# Mutating a minibinder against YwzG

The target is YwzG, a putative DNA-binding protein from bacteria.

Target sequence: MKIENTKAQMRKGILEYCILSVIEKGDAYASDIIEALKRNKMLVVEGTLYPLLTRLKNADLLTYRWEESSSGPPRKYYALTEKGEGFKEELATTWKELYIAVNSITKTTEL

The site on YwzG spans a helical surface (Y50, P51, T54, N58), neighbouring strands (Y64, W66, R75, K76) and a loop that includes E68, S71, G72, P73 and P74. The binder is a helical miniprotein of 63 residues, and all mutations are made in it.

Starting binder: DEYQDTYNEAKQTAEGYVKAKMPKYRRLGKRLKALVERFENGEETEEVVKEMREVLKIIYADQ

A model of the two together, with the target as the first chain:
Amino acid sequence: MKIENTKAQMRKGILEYCILSVIEKGDAYASDIIEALKRNKMLVVEGTLYPLLTRLKNADLLTYRWEESSSGPPRKYYALTEKGEGFKEELATTWKELYIAVNSITKTTEL
Amino acid sequence: DEYQDTYNEAKQTAEGYVKAKMPKYRRLGKRLKALVERFENGEETEEVVKEMREVLKIIYADQ
């Protein structure tokens, strides 16, 4: 078992929750999401982010519109759907429960 | 799975890029659309998926 694969799997389930939460705070381009994650020390490359956004869109958790540009590439501008807002709330509840449980089981210091 | 994830991303990206105002982005969109169509026609191969990823990399570098 390779440690880097295990780290990636631990982060993957939380990354979707973080992405939905960023978009909930305001509609966003992918570059805005990457920057918000980077500011909080959660580095994500475009090659990981864009497939996740596509998966979330196909699950109807977010939507987007294309914004045309005469001077640059077209860009997607993302927003949450009502389903996405509800799903994010469910993930927030689950995260809180998981955080408490994991800390209890692995307790060495306060977090 | 991973092939399907790449295909889904490529398909969505091609839909916007084929309508791009700038010719260089339209050309990327058309190239990506051709790969998407090959995949839809049964060429669900590593070669097609790899080419999709290469075009997507170029696109992401410009974002």

All structures and binding effects here are computed, not measured. Each round mutates the best design so far, called the reference, and is compared with it.

## Round 1: D5Y+E9V+G16I

Claim: the D5Y+E9V+G16I variant binds better than the starting design. Agree or disagree?

Prediction: Disagree; it binds worse. In binder helix 1, I16 fills space against target W66 and P74. However, D5Y gives up a salt bridge to target R55, E9V loses contact with target Y50, and binder Q12 loses its hydrogen bond to target N58. These losses may outweigh the added packing.

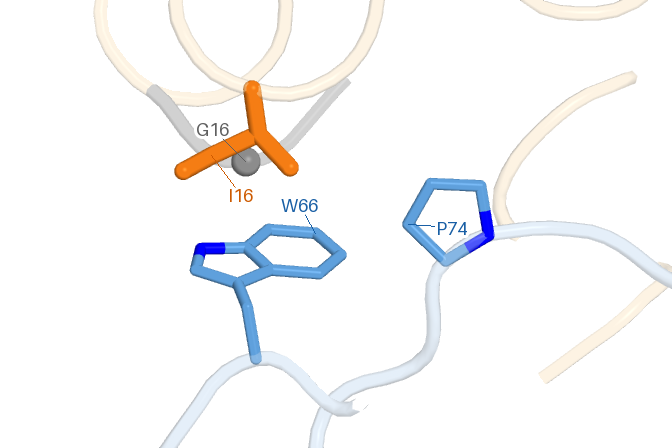
G16I beside target W66 and P74, with the old side chain gray, the new one orange and target residues blue. The close-ups each come from a single predicted structure, whose polar contacts are dashed; the text goes by what most predictions agree on, which may be fewer bonds.

## Round 2: E9Y+Y17F+Q63F

Would the binder bind better or worse after E9Y+Y17F+Q63F?

Prediction: Worse, apparently. Binder Y9 rests on target Y50 and P51, and F17 keeps the old ring's contacts with target W66, P73 and P74. At the binder's C-terminus, Q63F trades a hydrogen bond to target Y50 for packing against target P73. That trade may be costly, though no mutation is isolated.

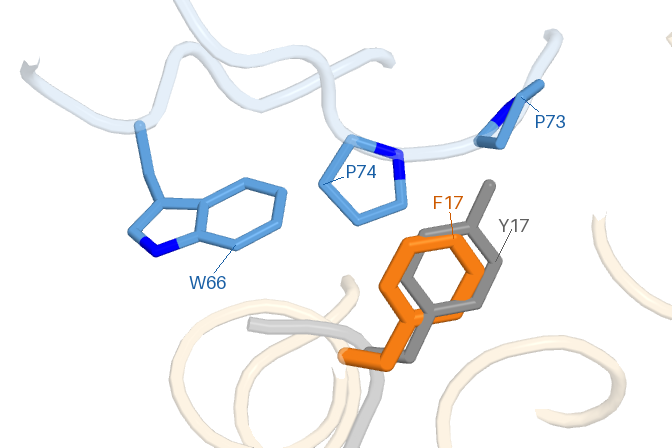
Y17F beside target W66, P73 and P74.

## Round 3: G16D+M22N

Does G16D+M22N weaken or strengthen binding to the target?

Prediction: It weakens binding. Binder D16 gains a hydrogen bond to target Y64 and a salt bridge to target K76. In the loop after binder helix 1, M22N gives up contact with target S70, S71 and G72. Binder Y17 and A20 also lose some packing against the target's prolines, so a looser hold on that loop may be responsible.

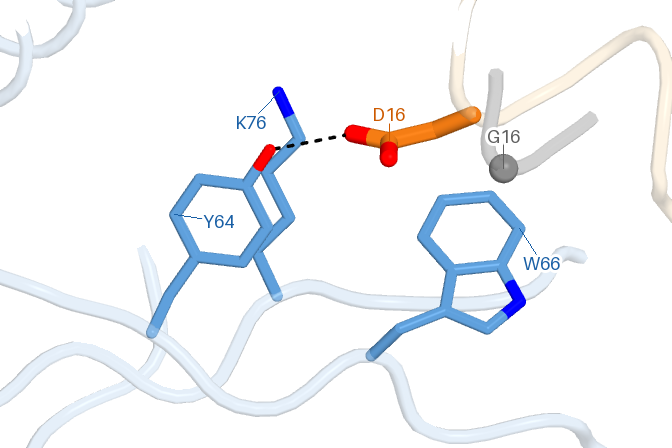
G16D beside target Y64, W66 and K76.

## Round 4: N8D+T13Y+E37D

Is N8D+T13Y+E37D tolerated without loss of affinity?

Prediction: Yes, and affinity even improves. In binder helix 1, T13 only grazes target W66, whereas the larger Y13 lies against target Y50, W66 and K76. Binder D8 adds a hydrogen bond to target N58, while position 37 in helix 2 makes no lasting contact. The ring plausibly fills an underused part of the interface. All three mutations enter the reference.

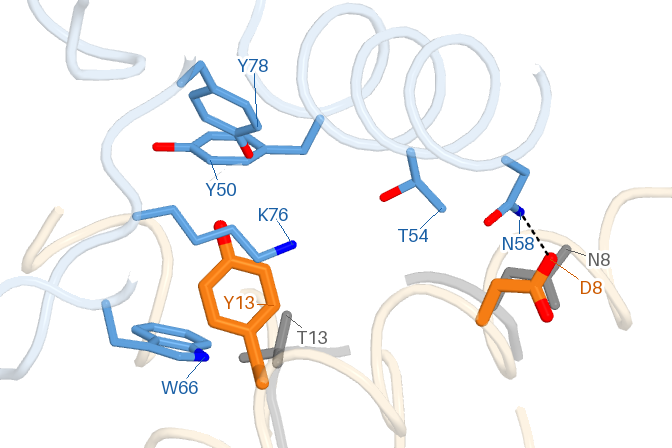
T13Y and N8D among target Y50, T54, N58, W66, K76 and Y78.

## Round 5: E9Q+K50R

Claim: the E9Q+K50R variant is a better binder than the reference. Agree or disagree?

Prediction: Agree, it binds better. Binder Q9 stays against target P51 and T54, though without the glutamate's hydrogen bond to T54 or its contact with target Y50. Binder position 50, in helix 3, stays off the interface. Hydrogen bonds appear from binder Q12, Y17 and Q63 to target N58, P74 and S31, respectively, perhaps reflecting better overall seating. Both mutations are carried forward.

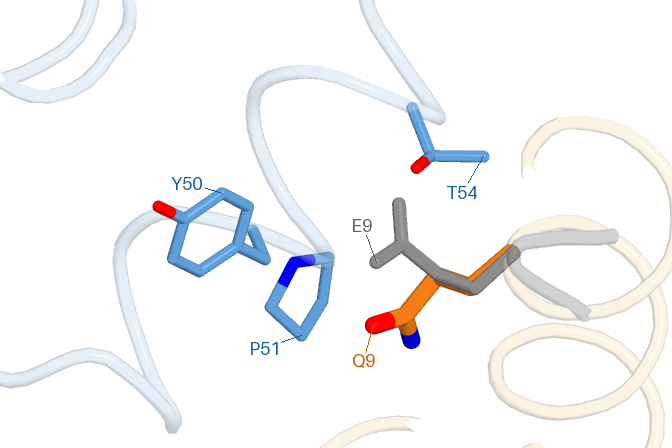
E9Q beside target Y50, P51 and T54.

## Round 6: Q9Y+Y60I

Would binding be better or worse after Q9Y+Y60I?

Prediction: Far worse. Q9Y moves the contact from target P51 and T54 to target Y50. In binder helix 3, I60 still meets target Y50 and adds target E46, but has no aromatic face. Binder Q12 and Y17 lose their newly gained hydrogen bonds, suggesting that the altered shapes disturb the wider fit.

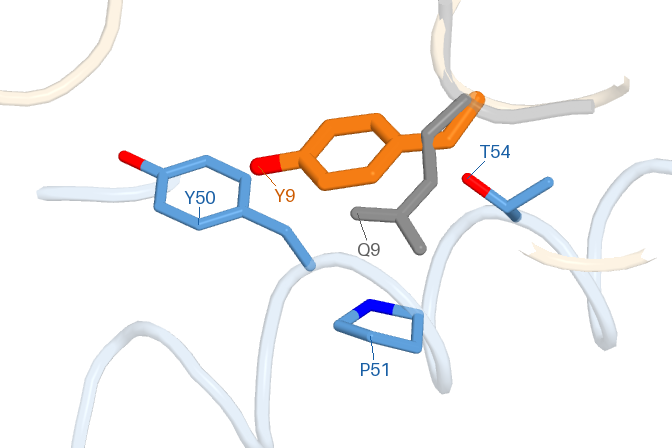
Q9Y beside target Y50, P51 and T54.

## Round 7: A20K+Y25I

Does A20K+Y25I weaken or strengthen binding?

Prediction: It weakens binding greatly. In the reference, binder loop residue A20 sits against target P74, and Y25 in helix 2 covers target G72, P73 and P74. The variant cannot be placed reliably on the target, so its contacts are unknown. Crowding by lysine and loss of the flat ring are both possible causes.

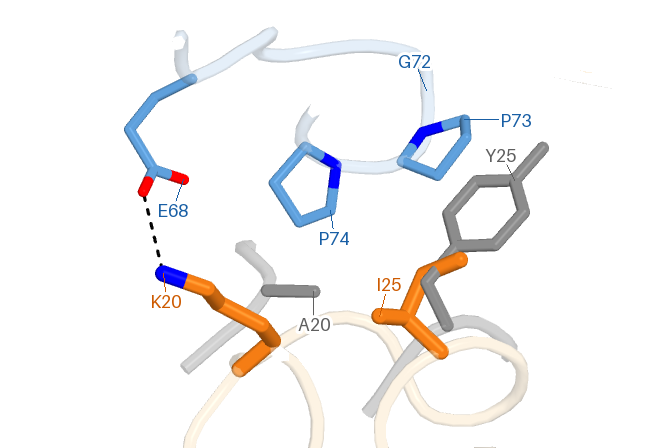
Y25I and A20K with target E68, G72, P73 and P74.

## Round 8: D8G+Y25Q

Is D8G+Y25Q tolerated without loss of affinity?

Prediction: No, affinity is lost. D8G removes a hydrogen bond to target N58 and puts a flexible glycine in a helix. Binder Q25 still touches target P73 and P74 but no longer target G72. Glutamine probably covers this loop less well than tyrosine, although either mutation could be responsible.

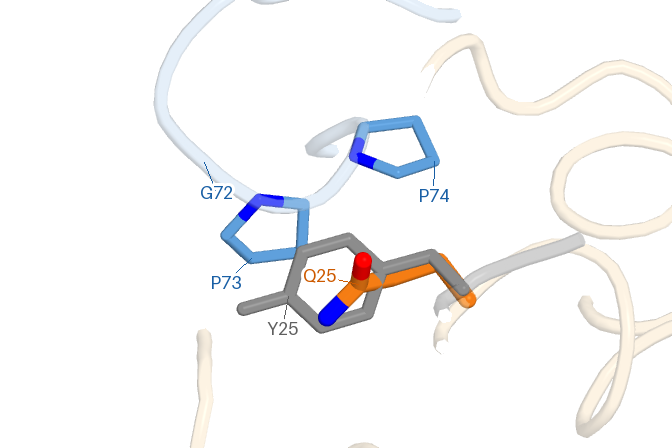
Y25Q beside target G72, P73 and P74.

## Round 9: Y17F+K21L

Claim: the Y17F+K21L variant binds better than the reference. Agree or disagree?

Prediction: Disagree; it's about equal. Binder F17 keeps the packing against target W66, P73 and P74 but cannot hydrogen-bond to the P74 backbone. In the binder's loop, K21L moves a contact from target S70 to E68. The ring at position 17 seems to matter more than its hydroxyl, unless leucine compensates. The reference is unchanged.

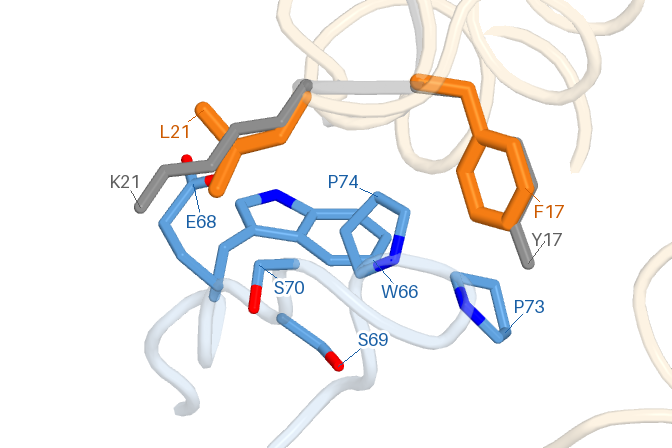
Y17F and K21L among target W66, E68, S69, S70, P73 and P74.

## Round 10: D8E+Q9E+Y13T

Would the binder bind better or worse after D8E+Q9E+Y13T?

Prediction: Worse, it seems. Binder E8 preserves the hydrogen bond to target N58, but E9 touches only target P51, and T13 is too short to replace the ring against target W66 and K76. Two earlier mutations are reversed together, and the thinner packing at either position could explain the loss.

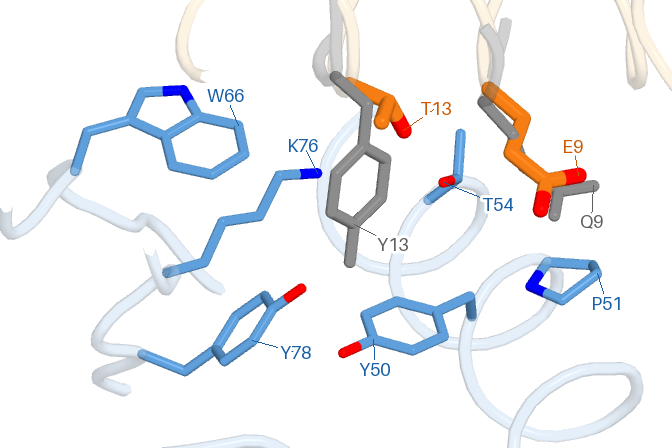
Q9E and Y13T among target Y50, P51, T54, W66, K76 and Y78.

## Round 11: D8S+Q63W

Does D8S+Q63W weaken or strengthen binding?

Prediction: It weakens binding sharply. Binder S8 retains the hydrogen bond to target N58. Binder Q63 bonds through its backbone to target S31 and R75, and through its side chain to the backbone of target P74 and K76. W63 replaces all this with packing against target Y50, making the lost polar network the likelier cause.

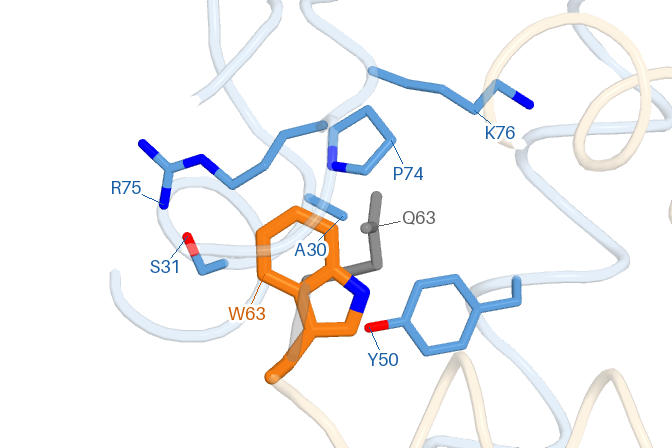
Q63W among target A30, S31, Y50, P74, R75 and K76.

## Round 12: Y13T+A20S

Is Y13T+A20S tolerated without loss of affinity?

Prediction: No, affinity falls. Binder S20 touches target P74 as alanine does, while T13 again gives up the packing against target W66 and K76. New hydrogen bonds from binder E15 to target Y64 and W66 apparently do not compensate. A second loss involving Y13T supports a role for the ring.

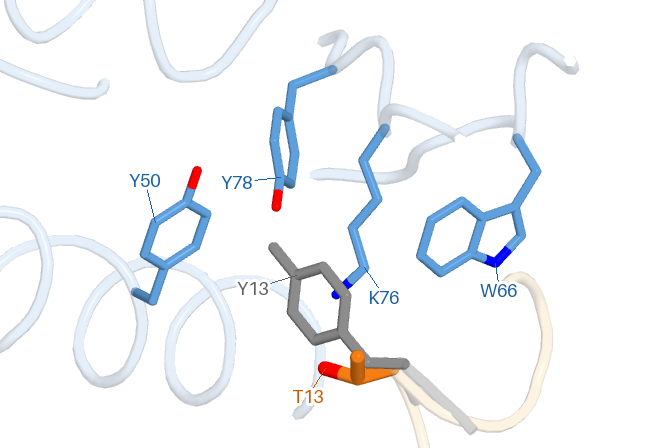
Y13T beside target Y50, W66, K76 and Y78.

## Round 13: D1S+M22N

Claim: the D1S+M22N variant is a better binder than the reference. Agree or disagree?

Prediction: Agree, it binds better. The binder's first residue has no lasting target contact in either form. M22N exchanges packing along the target loop for a hydrogen bond to the backbone of target S71, and the backbones of binder K21 and D62 gain bonds to target E68 and R75. In round 3, alongside G16D in an earlier design, N22 forms no such bond, so its value seems to depend on context. Both mutations join the reference.

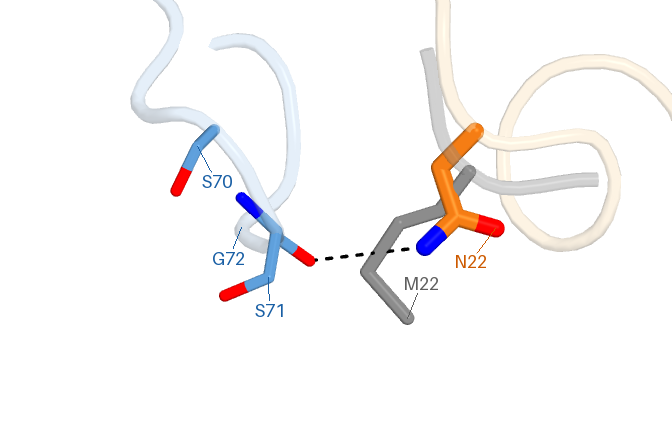
M22N beside target S70, S71 and G72.

## Round 14: A20G+K21A

Would binding be better or worse after A20G+K21A?

Prediction: Worse, apparently. Both shortened loop residues merely brush the target. A20G removes the methyl group against target P74, and K21A loses both packing and a backbone hydrogen bond with target E68. Binder Y25 also slips off target P74, suggesting that these side chains help hold the two loops together.

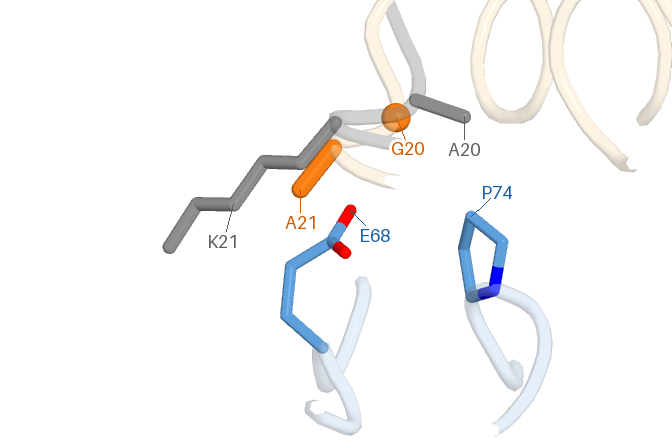
A20G and K21A beside target E68 and P74.

## Round 15: Q9Y+Q12D

Does Q9Y+Q12D weaken or strengthen binding to the target?

Prediction: It weakens binding greatly. Binder Y9 meets the same target residues as Q9. In helix 1, Q12D swaps hydrogen bonds to target N58 and K76 for a bond to target Y64 and a salt bridge with K76. Farther away, binder N22, D62 and Q63 lose hydrogen bonds, so the new local pairing may come at the expense of the overall fit.

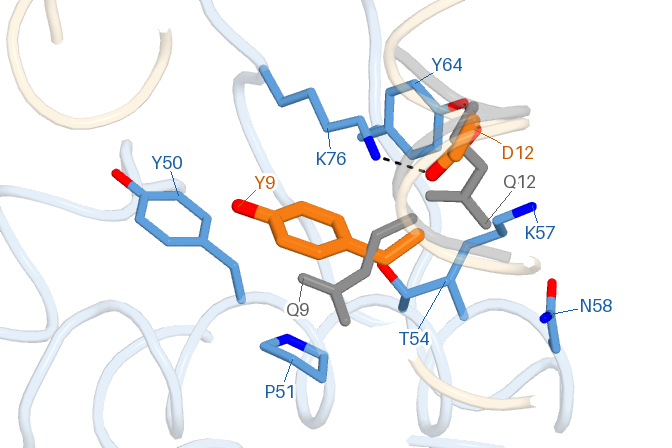
Q12D and Q9Y among target Y50, P51, T54, K57, N58, Y64 and K76.

## Round 16: D5W+Y13Q

Is D5W+Y13Q tolerated without loss of affinity?

Prediction: No, much affinity is lost. Binder W5 lies against target R55 as well as P51, but Q13 only skims target Y50, W66 and K76. Binder Y17 and N22 also lose their bonds to the target loop's backbone. Losing the ring at position 13 probably contributes, and the bulk at position 5 may too.

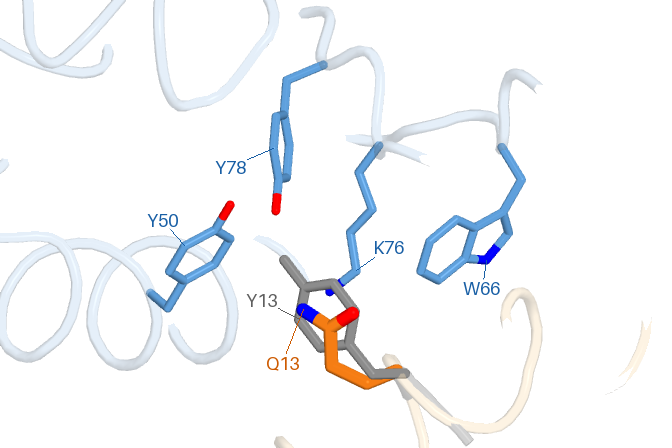
Y13Q beside target Y50, W66, K76 and Y78.

## The final design

The best design comes from round 13 and carries D1S+N8D+E9Q+T13Y+M22N+E37D+K50R. It is predicted to bind far better than the start, with a confidently modelled interface.

Final binder: SEYQDTYDQAKQYAEGYVKAKNPKYRRLGKRLKALVDRFENGEETEEVVREMREVLKIIYADQ

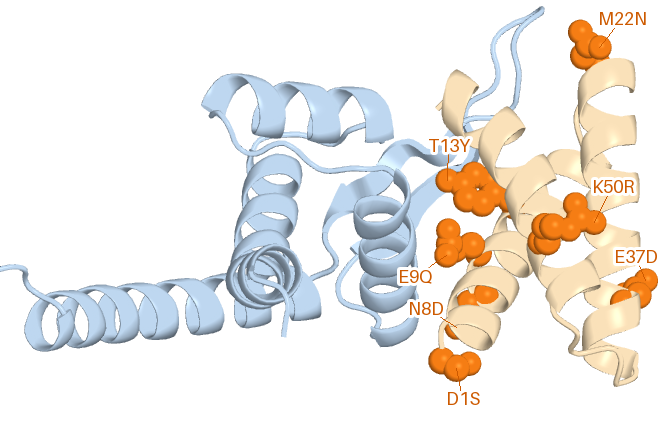
The final complex, with the target pale blue, the binder pale orange and side chains that differ from the start as orange spheres.

## What this target wants from a binder

The predictions favor aromatic rings at binder positions 13, 17 and 25, covering target W66, K76 and the G72 to P74 stretch. Phenylalanine appears acceptable at 17. Another ring, binder Y60, rests on target Y50.

Around these rings, they favor neutral amides: Q9 against the target helix, Q12 bonding to target N58 and K76, N22 reaching the backbone of target S71, and Q63 bonding to target S31 and P74 through K76. In the binder's loop, they favor a small alanine at 20 and a longer side chain, lysine or perhaps leucine, at 21.

The predictions disfavor variants with aromatic residues at binder positions 5, 9 or 63, isoleucine or aspartate at 16, aspartate at 12, or no ring at 13, 25 or 60. Because every round combines mutations, these preferences are inferences. A new contact, even a salt bridge, often accompanies weaker predicted binding when contacts elsewhere are lost.